Scientist: How does a nanobody grip a surface that mixes greasy phenylalanines with charged side chains and the polar backbone of a strand? That is the problem posed by this site on a Campylobacter uracil-DNA glycosylase-like domain-containing protein.

The target sequence is MIRSLYYLKAMGFNFVDTHTNHFEQVQNFQELKQLVSSCTLCQFSKTRKFSLMEPKIKNAKLLILDVFGQKSENESGILLNSKKGEKLKHYIYQILGLCDEDFYFSYLFKCFCNGKFDDFSLQSCLPFFWNELKLIQPAFLLCLGEYTFKSLGFKDYHILKGEVFAYKNFFIMPSYDLDFIEKNPSYEKNFIQDLKKIKGFL

The starting nanobody is QVQLVESGGGLVQPGGSLRLSCVASGFTFDDYLQNWFRQAPGKEREFVAGVLTGRDRIYYADSVKGRFTVSRDDAKNTVYLQMNSLKPEDTGVYYCKRQEVDSLEILWGQGTQVTVSS

Predicted complex (target, then binder):
């Protein structure tokens, strides 16, 4: 019982008491990586094989945010090791001319959820993203799909999709999620046009 | 309320120059992003250049780097786009867009036509 309460305090329950404590205490990427890998705040921690986070800090100008990982990523523990992930990399390499060290990839949900997530899981996991953002300090944040944009507290996705905004110390653009593009291939050119906008802001 | 008005468009021969102005009237904030976009008929709107005033950062699309220059005059609430070495592919309606930093409110101007042809 005492070890469980101590563990829950270490994982973030103190932030409820003070509103700032645990997430402002993350000092470096290695510490954040450890917190993510040992997290048990929601039920998906019990069924994940691996936590899904970049293995190292990057000096990346571009941060790309998607919602949740694929089954193959959960099996391998390697981000973007999936059909969807390889397609994303293809766009980034071909359209933006970037290499792997030029972008940092993040999921809102660090644990495989098989597309079955809720507000509790989001609120438990979202602080890890805010810490990634703080540590990486990208020039540009690309939000893939409506859920990423709304989860960060933004509204009006349908009006704002494809628009570049200055927010805090970086730019943001909401764009299409890749599952939508797969189901609606005619929108691929719109997604490519969105990506081309990023080059001007890097 | 803030309004943006573009001016300075026109017809010019290839290799010529134009200076566009985007005048903001009404209340303005000191920290904003103002971008220039252009749109040719039947094409999608594309980013050209912009300025983030709080950090004095200026951004250019690759297609205009070295030819276009953004500047501003804060006393007149005006952002300029100096366009040199103009090409036929620079033809289009040029819009200015302003966004206060940390706000998701977007303001667009009405546009000014730029035509580059012999």
């Amino acid at each position: 019982m005492i070890r469980s309460l101590y563990y829950l305090k270490a994982m973030g329950f103190n932030f409820v008491d003070t509103h700032t404590n645990h997430f402002e205490q993350v000092q470096n990427f290695q510490e954040l990586k450890q917190l993510v890998s040992s997290c048990t705040l929601c039920q998906f921690s019990k069924t994940r094989k691996f936590s899904l986070m970049e293995p190292k800090i990057k000096n990346a100008k571009l941060l790309i945010l998607d919602v949740f990982g694929q089954k193959s990523e959960n099996e391998s523990g390697i981000l973007l090791n999936s059909k969807k992930g390889e397609k994303l990399k293809h766009y980034i390499y071909q359209i933006l001319g970037l290499c792997d060290e030029d972008f940092y990839f993040s999921y809102l949900f660090k644990c495989f959820c098989n597309g079955k997530f809720d507000d509790f899981s989001l609120q438990s996991c979202l602080p890890f993203f805010w810490n990634e953002l703080k540590l990486i300090q990208p020039a540009f944040l690309l939000c893939l799909g409506e859920y990423t944009f709304k989860s960060l507290g933004f509204k009006d996705y349908h009006i704002l999709k494809g628009e570049v905004f200055a927010y805090k110390n970086f730019f943001i653009m909401p764009s299409y999620d890749l599952d939508f593009i797969e189901k609606n291939p005619s929108y691929e050119k719109n997604f490519i046009q969105d990506l081309k906008k990023i080059k001007g802001f890097l | 309320q803030v309004q943006l008005v573009e001016s300075g468009g026109g017809l010019v021969q290839p290799g010529g120059s134009l200076r566009l102005s985007c005048v903001a009237s009404g209340f303005t904030f000191d920290d904003y992003l103002q971008n220039w976009f252009r749109q040719a008929p039947g094409k999608e709107r594309e980013f050209v250049a912009g300025v983030l005033t709080g950090r004095d950062r200026i951004y250019y699309a690759d297609s205009v780097k070295g030819r276009f220059t953004v500047s501003r005059d804060d006393a007149k609430n005006t952002v300029y786009l100096q366009m040199n070495s103009l090409k036929p592919e620079d033809t289009g309606v040029y819009y200015c867009k302003r966004q206060e930093v940390d706000s998701l409110e977007i303001l667009w101007g009405q546009g000014t036509q730029v035509t580059v042809s012999s």

Colleague: It has to cover the rings without stranding polar groups. Every structure and outcome here is computed, and none comes from an assay. Numbering runs sequentially along each chain, with no antibody scheme. Mutations are always in the nanobody, and each variant is compared with the current lead, initially the starting design.

Scientist: Should I58P with I106P go into affinity maturation?

Colleague: No, the pair is predicted to undermine binding severely. I58 in CDR2 has no lasting target contact, while I106 in CDR3 rests against the target's L160, E163 and F165. The variant has no reliable placement. Proline restricts the backbone and removes an amide hydrogen, so either mutation might distort the binder.

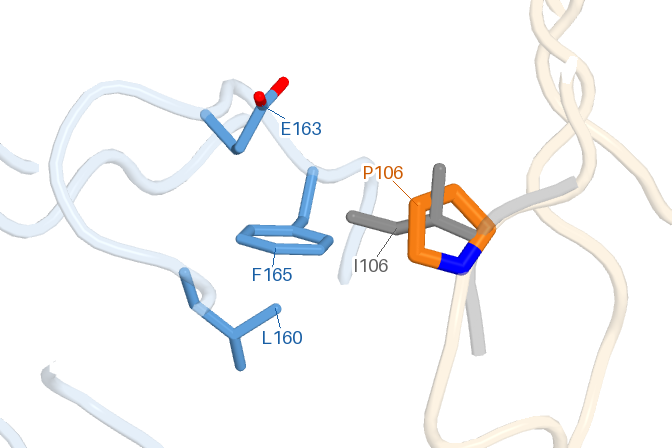
I106P laid onto the earlier pose near target L160, E163 and F165, with the old side chain gray, the new one orange and target residues blue. The close-ups each come from a single predicted structure, whose polar contacts are dashed; some don't hold up in repeat predictions, and the text doesn't count them.

Scientist: Suppose D102G were present. Would the nanobody become a poorer binder?

Colleague: Yes, a much poorer one in the prediction. D102 in CDR3 pairs its backbone with that of target A166 and also hydrogen-bonds to the backbone of target K168. With glycine, no convincing complex emerges. Losing the carboxylate and loosening the loop could both contribute.

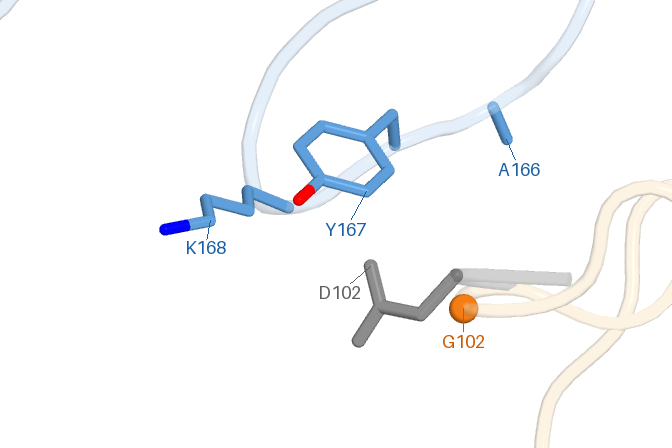
D102G laid onto the earlier pose beside target A166, Y167 and K168.

Scientist: Would the Y59L variant bind less well than the current lead?

Colleague: Yes, it is expected to bind far less well. Y59 in CDR2 lies against the target's F171, G200 and F201, where a flat ring suits the aromatic surface. Leucine leaves the docking uncertain, which suggests that being hydrophobic is not enough by itself here.

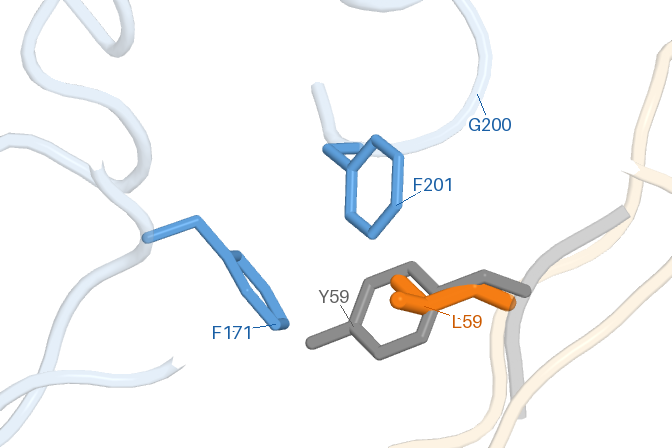
Y59L with target F171, G200 and F201.

Scientist: Is the Q99K variant a weaker or stronger partner?

Colleague: Weaker, the modelling suggests. Q99 in CDR3 touches target F165 and A166 and hydrogen-bonds to the A166 backbone. The lysine variant finds no dependable position. A neutral amide can both donate and accept hydrogen bonds, whereas lysine only donates and brings a charge that may be costly to bury.

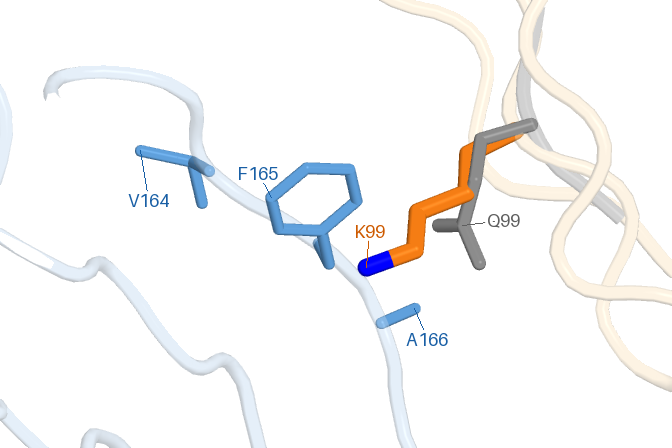
Q99K laid onto the earlier pose near target V164, F165 and A166.

Scientist: Is it true that D102V would leave binding unaffected?

Colleague: No, predicted binding drops sharply, with no trustworthy arrangement to replace the bonds to target A166 and K168. Valine is much less flexible than glycine, yet both fare badly. That points to the aspartate side chain, which may hold the loop where its backbone can pair with the target.

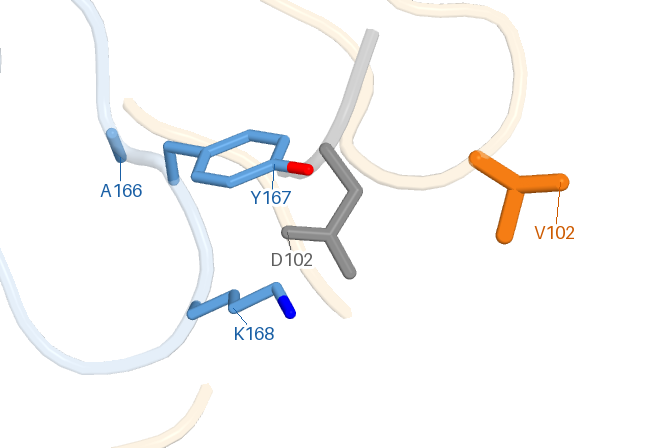
D102V laid onto the earlier pose beside target A166, Y167 and K168.

Scientist: Should R55K with L104I go forward?

Colleague: No, together they seem to damage computed binding badly. R55 in CDR2 hydrogen-bonds to target N169 and the K168 backbone, and L104 in CDR3 nestles among target F154, L160 and F165. The variant does not settle on the target. Lysine offers fewer hydrogen-bond donors and isoleucine branches closer to the backbone, but their effects cannot be separated.

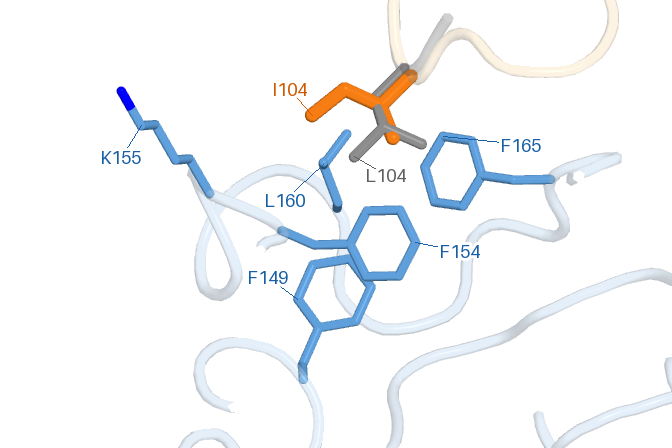
L104I with target F149, F154, K155, L160 and F165.

Scientist: Suppose L52W were present. Would binding be poorer?

Colleague: No, it is predicted to be better, and this becomes the current lead. L52 in CDR2 reaches only target F171. Tryptophan keeps that contact and spreads over A166, K168, N169 and F170, while the binder's D102 gains contact with target Y167. The broad indole probably covers a stretch of strand and turn that leucine cannot span.

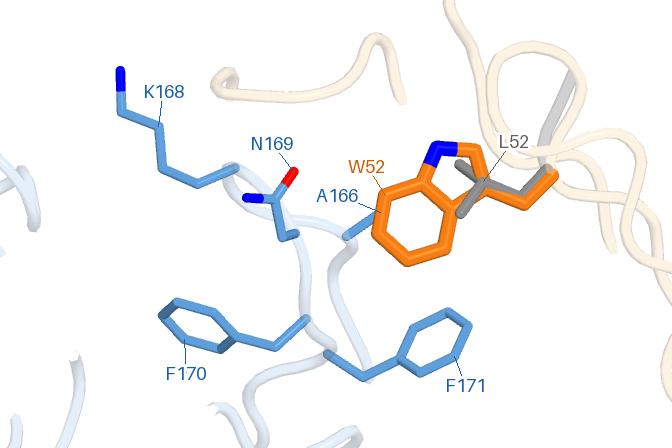
L52W with target A166, K168, N169, F170 and F171.

Scientist: Would a variant with L104M and I106L bind less well than the current lead?

Colleague: No, it is expected to bind better, so both join W52. In the W52 design, L104 meets target F149, F154, L160 and F165, and methionine keeps all but F149. At binder position 106, leucine adds target L160 to isoleucine's E163 and F165. The binder's R55 also loses a hydrogen bond to target N169. The reshaped pair may fit the hydrophobic patch more comfortably, though neither mutation can be credited alone.

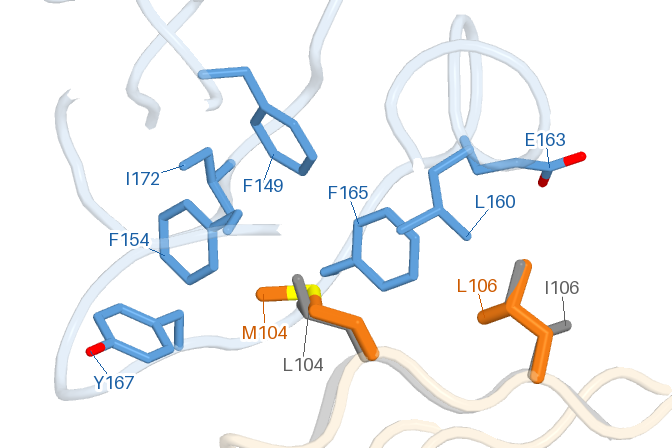
L104M and I106L with target F149, F154, L160, E163, F165, Y167 and I172.

Scientist: Is the W52S variant a weaker or stronger partner?

Colleague: Much weaker, by the prediction. Tryptophan's spread from target A166 to F171 shrinks to a glancing touch on F171. The binder's R55 picks up target F171 and its M104 picks up F149, evidently without compensating. Serine, leucine and tryptophan together suggest that position 52 rewards a large nonpolar surface.

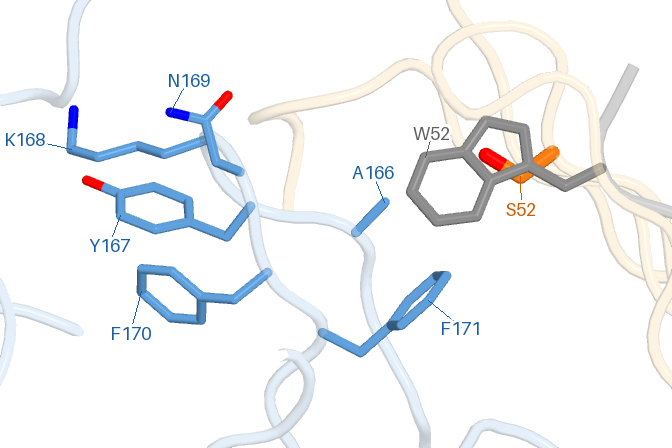
W52S with the target stretch from A166 to F171.

Scientist: Is it true that I58L with S103E would leave binding unaffected?

Colleague: No, predicted binding rises, and both enter the current lead. Binder position 58 has no persistent target contact with either residue, and position 103 in CDR3 only grazes target F165 as serine or glutamate. The contacts do not explain the gain or show which mutation supplies it.

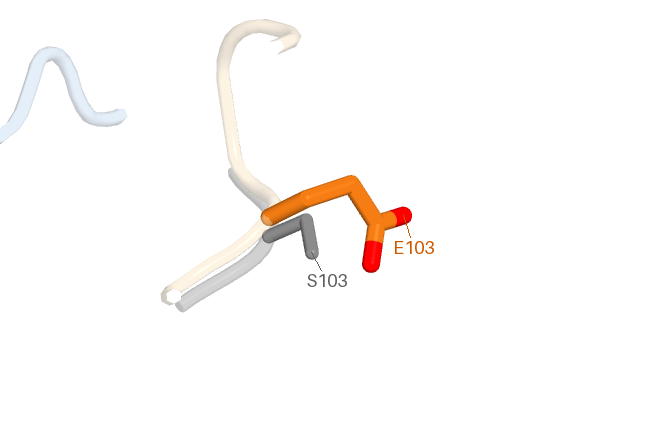
S103E, with no target residue close enough to be drawn.

Scientist: Should Y59F with Q99V be taken into maturation?

Colleague: No, the predicted loss is large, and the complex becomes uncertain. Phenylalanine keeps the ring that meets target F171 and F201 but drops the hydroxyl. Valine cannot make a side-chain hydrogen bond to the target's A166 backbone. That is a plausible cause, although Y59F is not cleared.

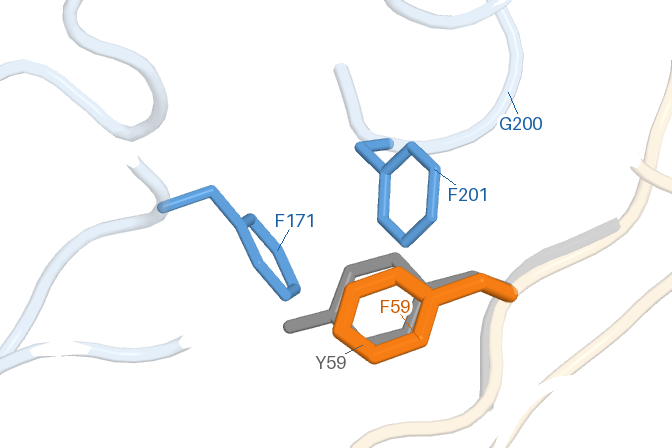
Y59F laid onto the earlier pose near target F171, G200 and F201.

Scientist: Suppose Y59K were present. Would it make a poorer binder?

Colleague: Yes, far poorer as modelled, with no credible docking. A flexible, charged chain replaces the ring lying against target F171 and F201, and those phenylalanines probably compensate it poorly for the water it would lose.

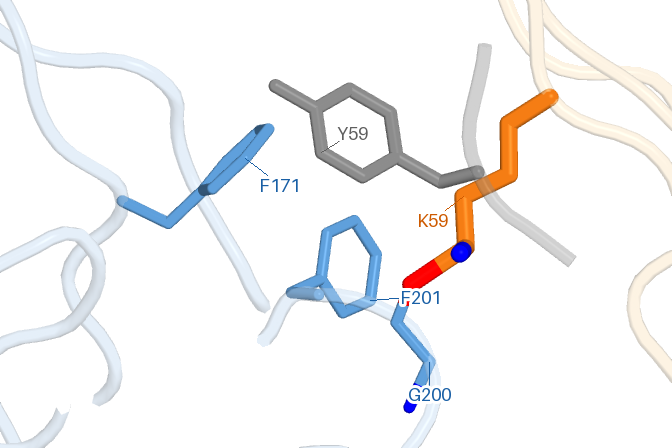
Y59K with target F171, G200 and F201.

Scientist: Would the variant carrying L33P and Q99H bind less well than the current lead?

Colleague: Yes, far less well in the calculation. L33 in CDR1 touches target A166 and F171, next to where the binder's Q99 bonds to the strand. The variant cannot be placed with confidence. Proline may disturb the backbone, and histidine's rigid ring may miss glutamine's hydrogen-bond geometry. Either could be responsible.

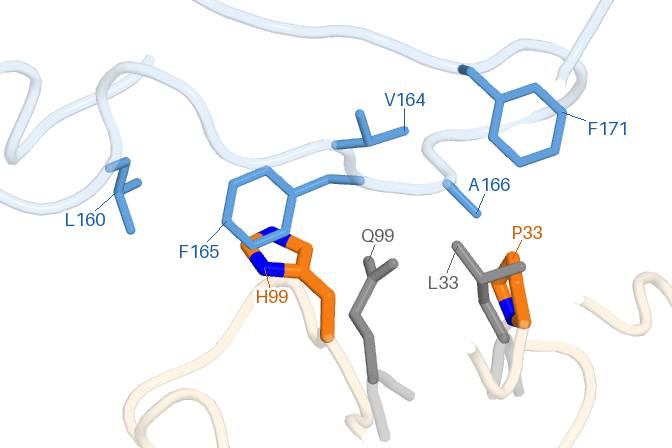
Q99H and L33P laid onto the earlier pose near target L160, V164, F165, A166 and F171.

Scientist: Is the G54A variant a weaker or stronger partner?

Colleague: Apparently neither, as predicted binding stays about level. Neither glycine nor alanine at this CDR2 position engages the target consistently, although the binder's M104 gains contact with target L160. The methyl seems tolerated, but it is not carried forward.

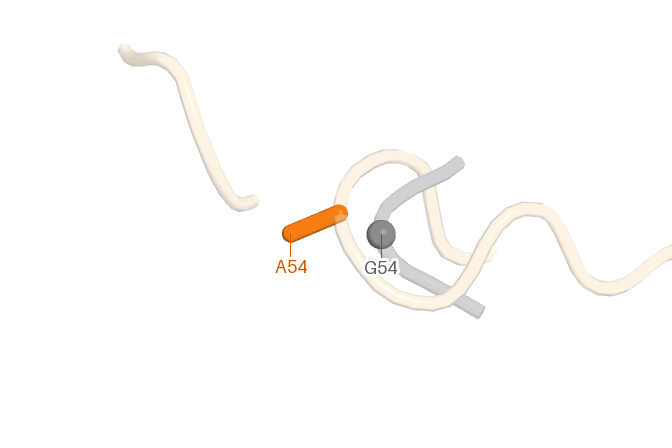
G54A, with no target residue near enough to be drawn.

Scientist: Is it true that R55E with L106I would leave binding unaffected?

Colleague: No, computed binding falls steeply. R55 hydrogen-bonds to the backbone of target N169, whereas glutamate holds no regular contact. Isoleucine at 106 keeps target E163 and F165 but loses L160. Since earlier leads carry I106, I suspect the charge reversal more, as glutamate cannot donate to a backbone carbonyl. Neither mutation is isolated, however.

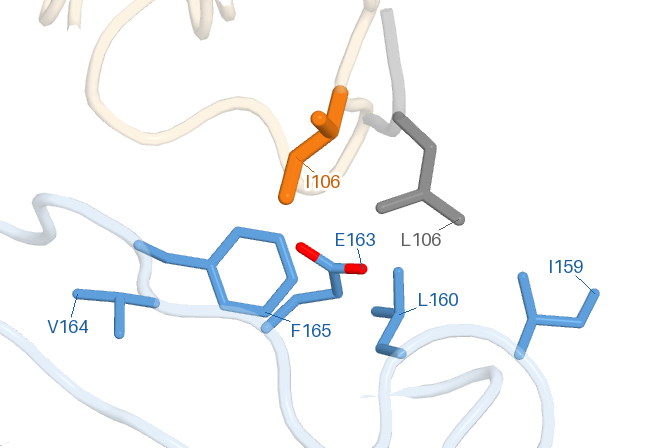
L106I with target I159, L160, E163, V164 and F165.

Scientist: Should Y59V with M104F go into affinity maturation?

Colleague: It is optional, since predicted binding is about unchanged, and the current lead stays. V59 retains target F171 and F201, so a ring is not indispensable in this combination. F104 keeps methionine's F149, F154 and F165 on the target and adds L160, Y167 and I172. The binder's R55 gains contacts with target K168 and N169, and its R57 with F171, while its Q99 loses packing against A166. Gains at 104 might offset a cost at 59, but that is an inference.

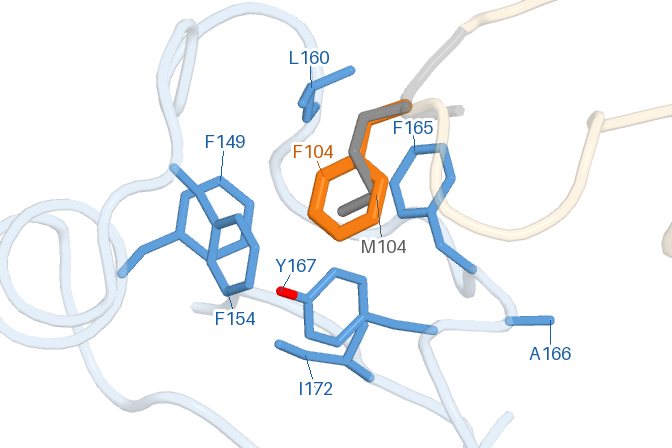
M104F with target F149, F154, L160, F165, A166, Y167 and I172.

Scientist: Which design is best overall?

Colleague: The one carrying L52W, I58L, S103E, L104M and I106L. It is predicted to bind far better than the start, with moderate confidence in the modelled interface.

Its sequence is QVQLVESGGGLVQPGGSLRLSCVASGFTFDDYLQNWFRQAPGKEREFVAGVWTGRDRLYYADSVKGRFTVSRDDAKNTVYLQMNSLKPEDTGVYYCKRQEVDEMELLWGQGTQVTVSS

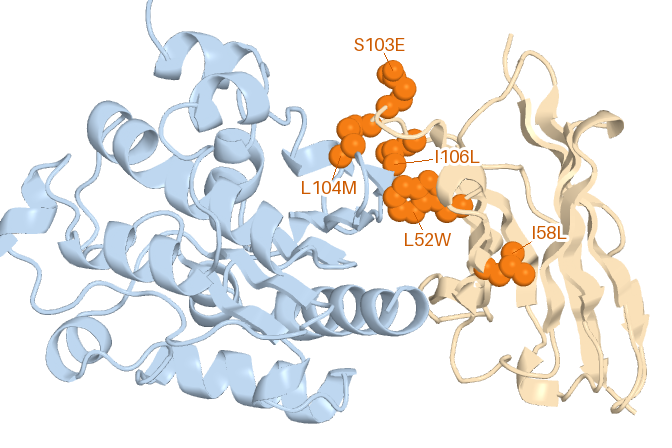
The whole final complex, with the target pale blue, the binder pale orange and side chains that differ from the start as orange spheres.

Scientist: So what does this target want from a binder?

Colleague: The predictions favor precise polar contacts along the target's strand, flanked by hydrophobic cover. The binder's Q99 and D102 bond to the target backbone at A166 and K168, and its R55 donates to the N169 turn. Binder K97 and D62 form salt bridges with target E163 and K199, though neither is varied here.

For cover, they favor a broad aromatic at binder position 52, with L33 beside it and Y59 against target F171 and F201. M104 and L106 together suit the target patch formed by F149, F154, L160 and F165. L58 and E103 help as a pair, for reasons that remain unclear.

They argue against serine at binder position 52, lysine at 99, leucine or lysine at 59, and glycine or valine at 102. Prolines at 33, 58 and 106 and replacements of R55 also warrant caution, though that evidence comes only from paired mutations.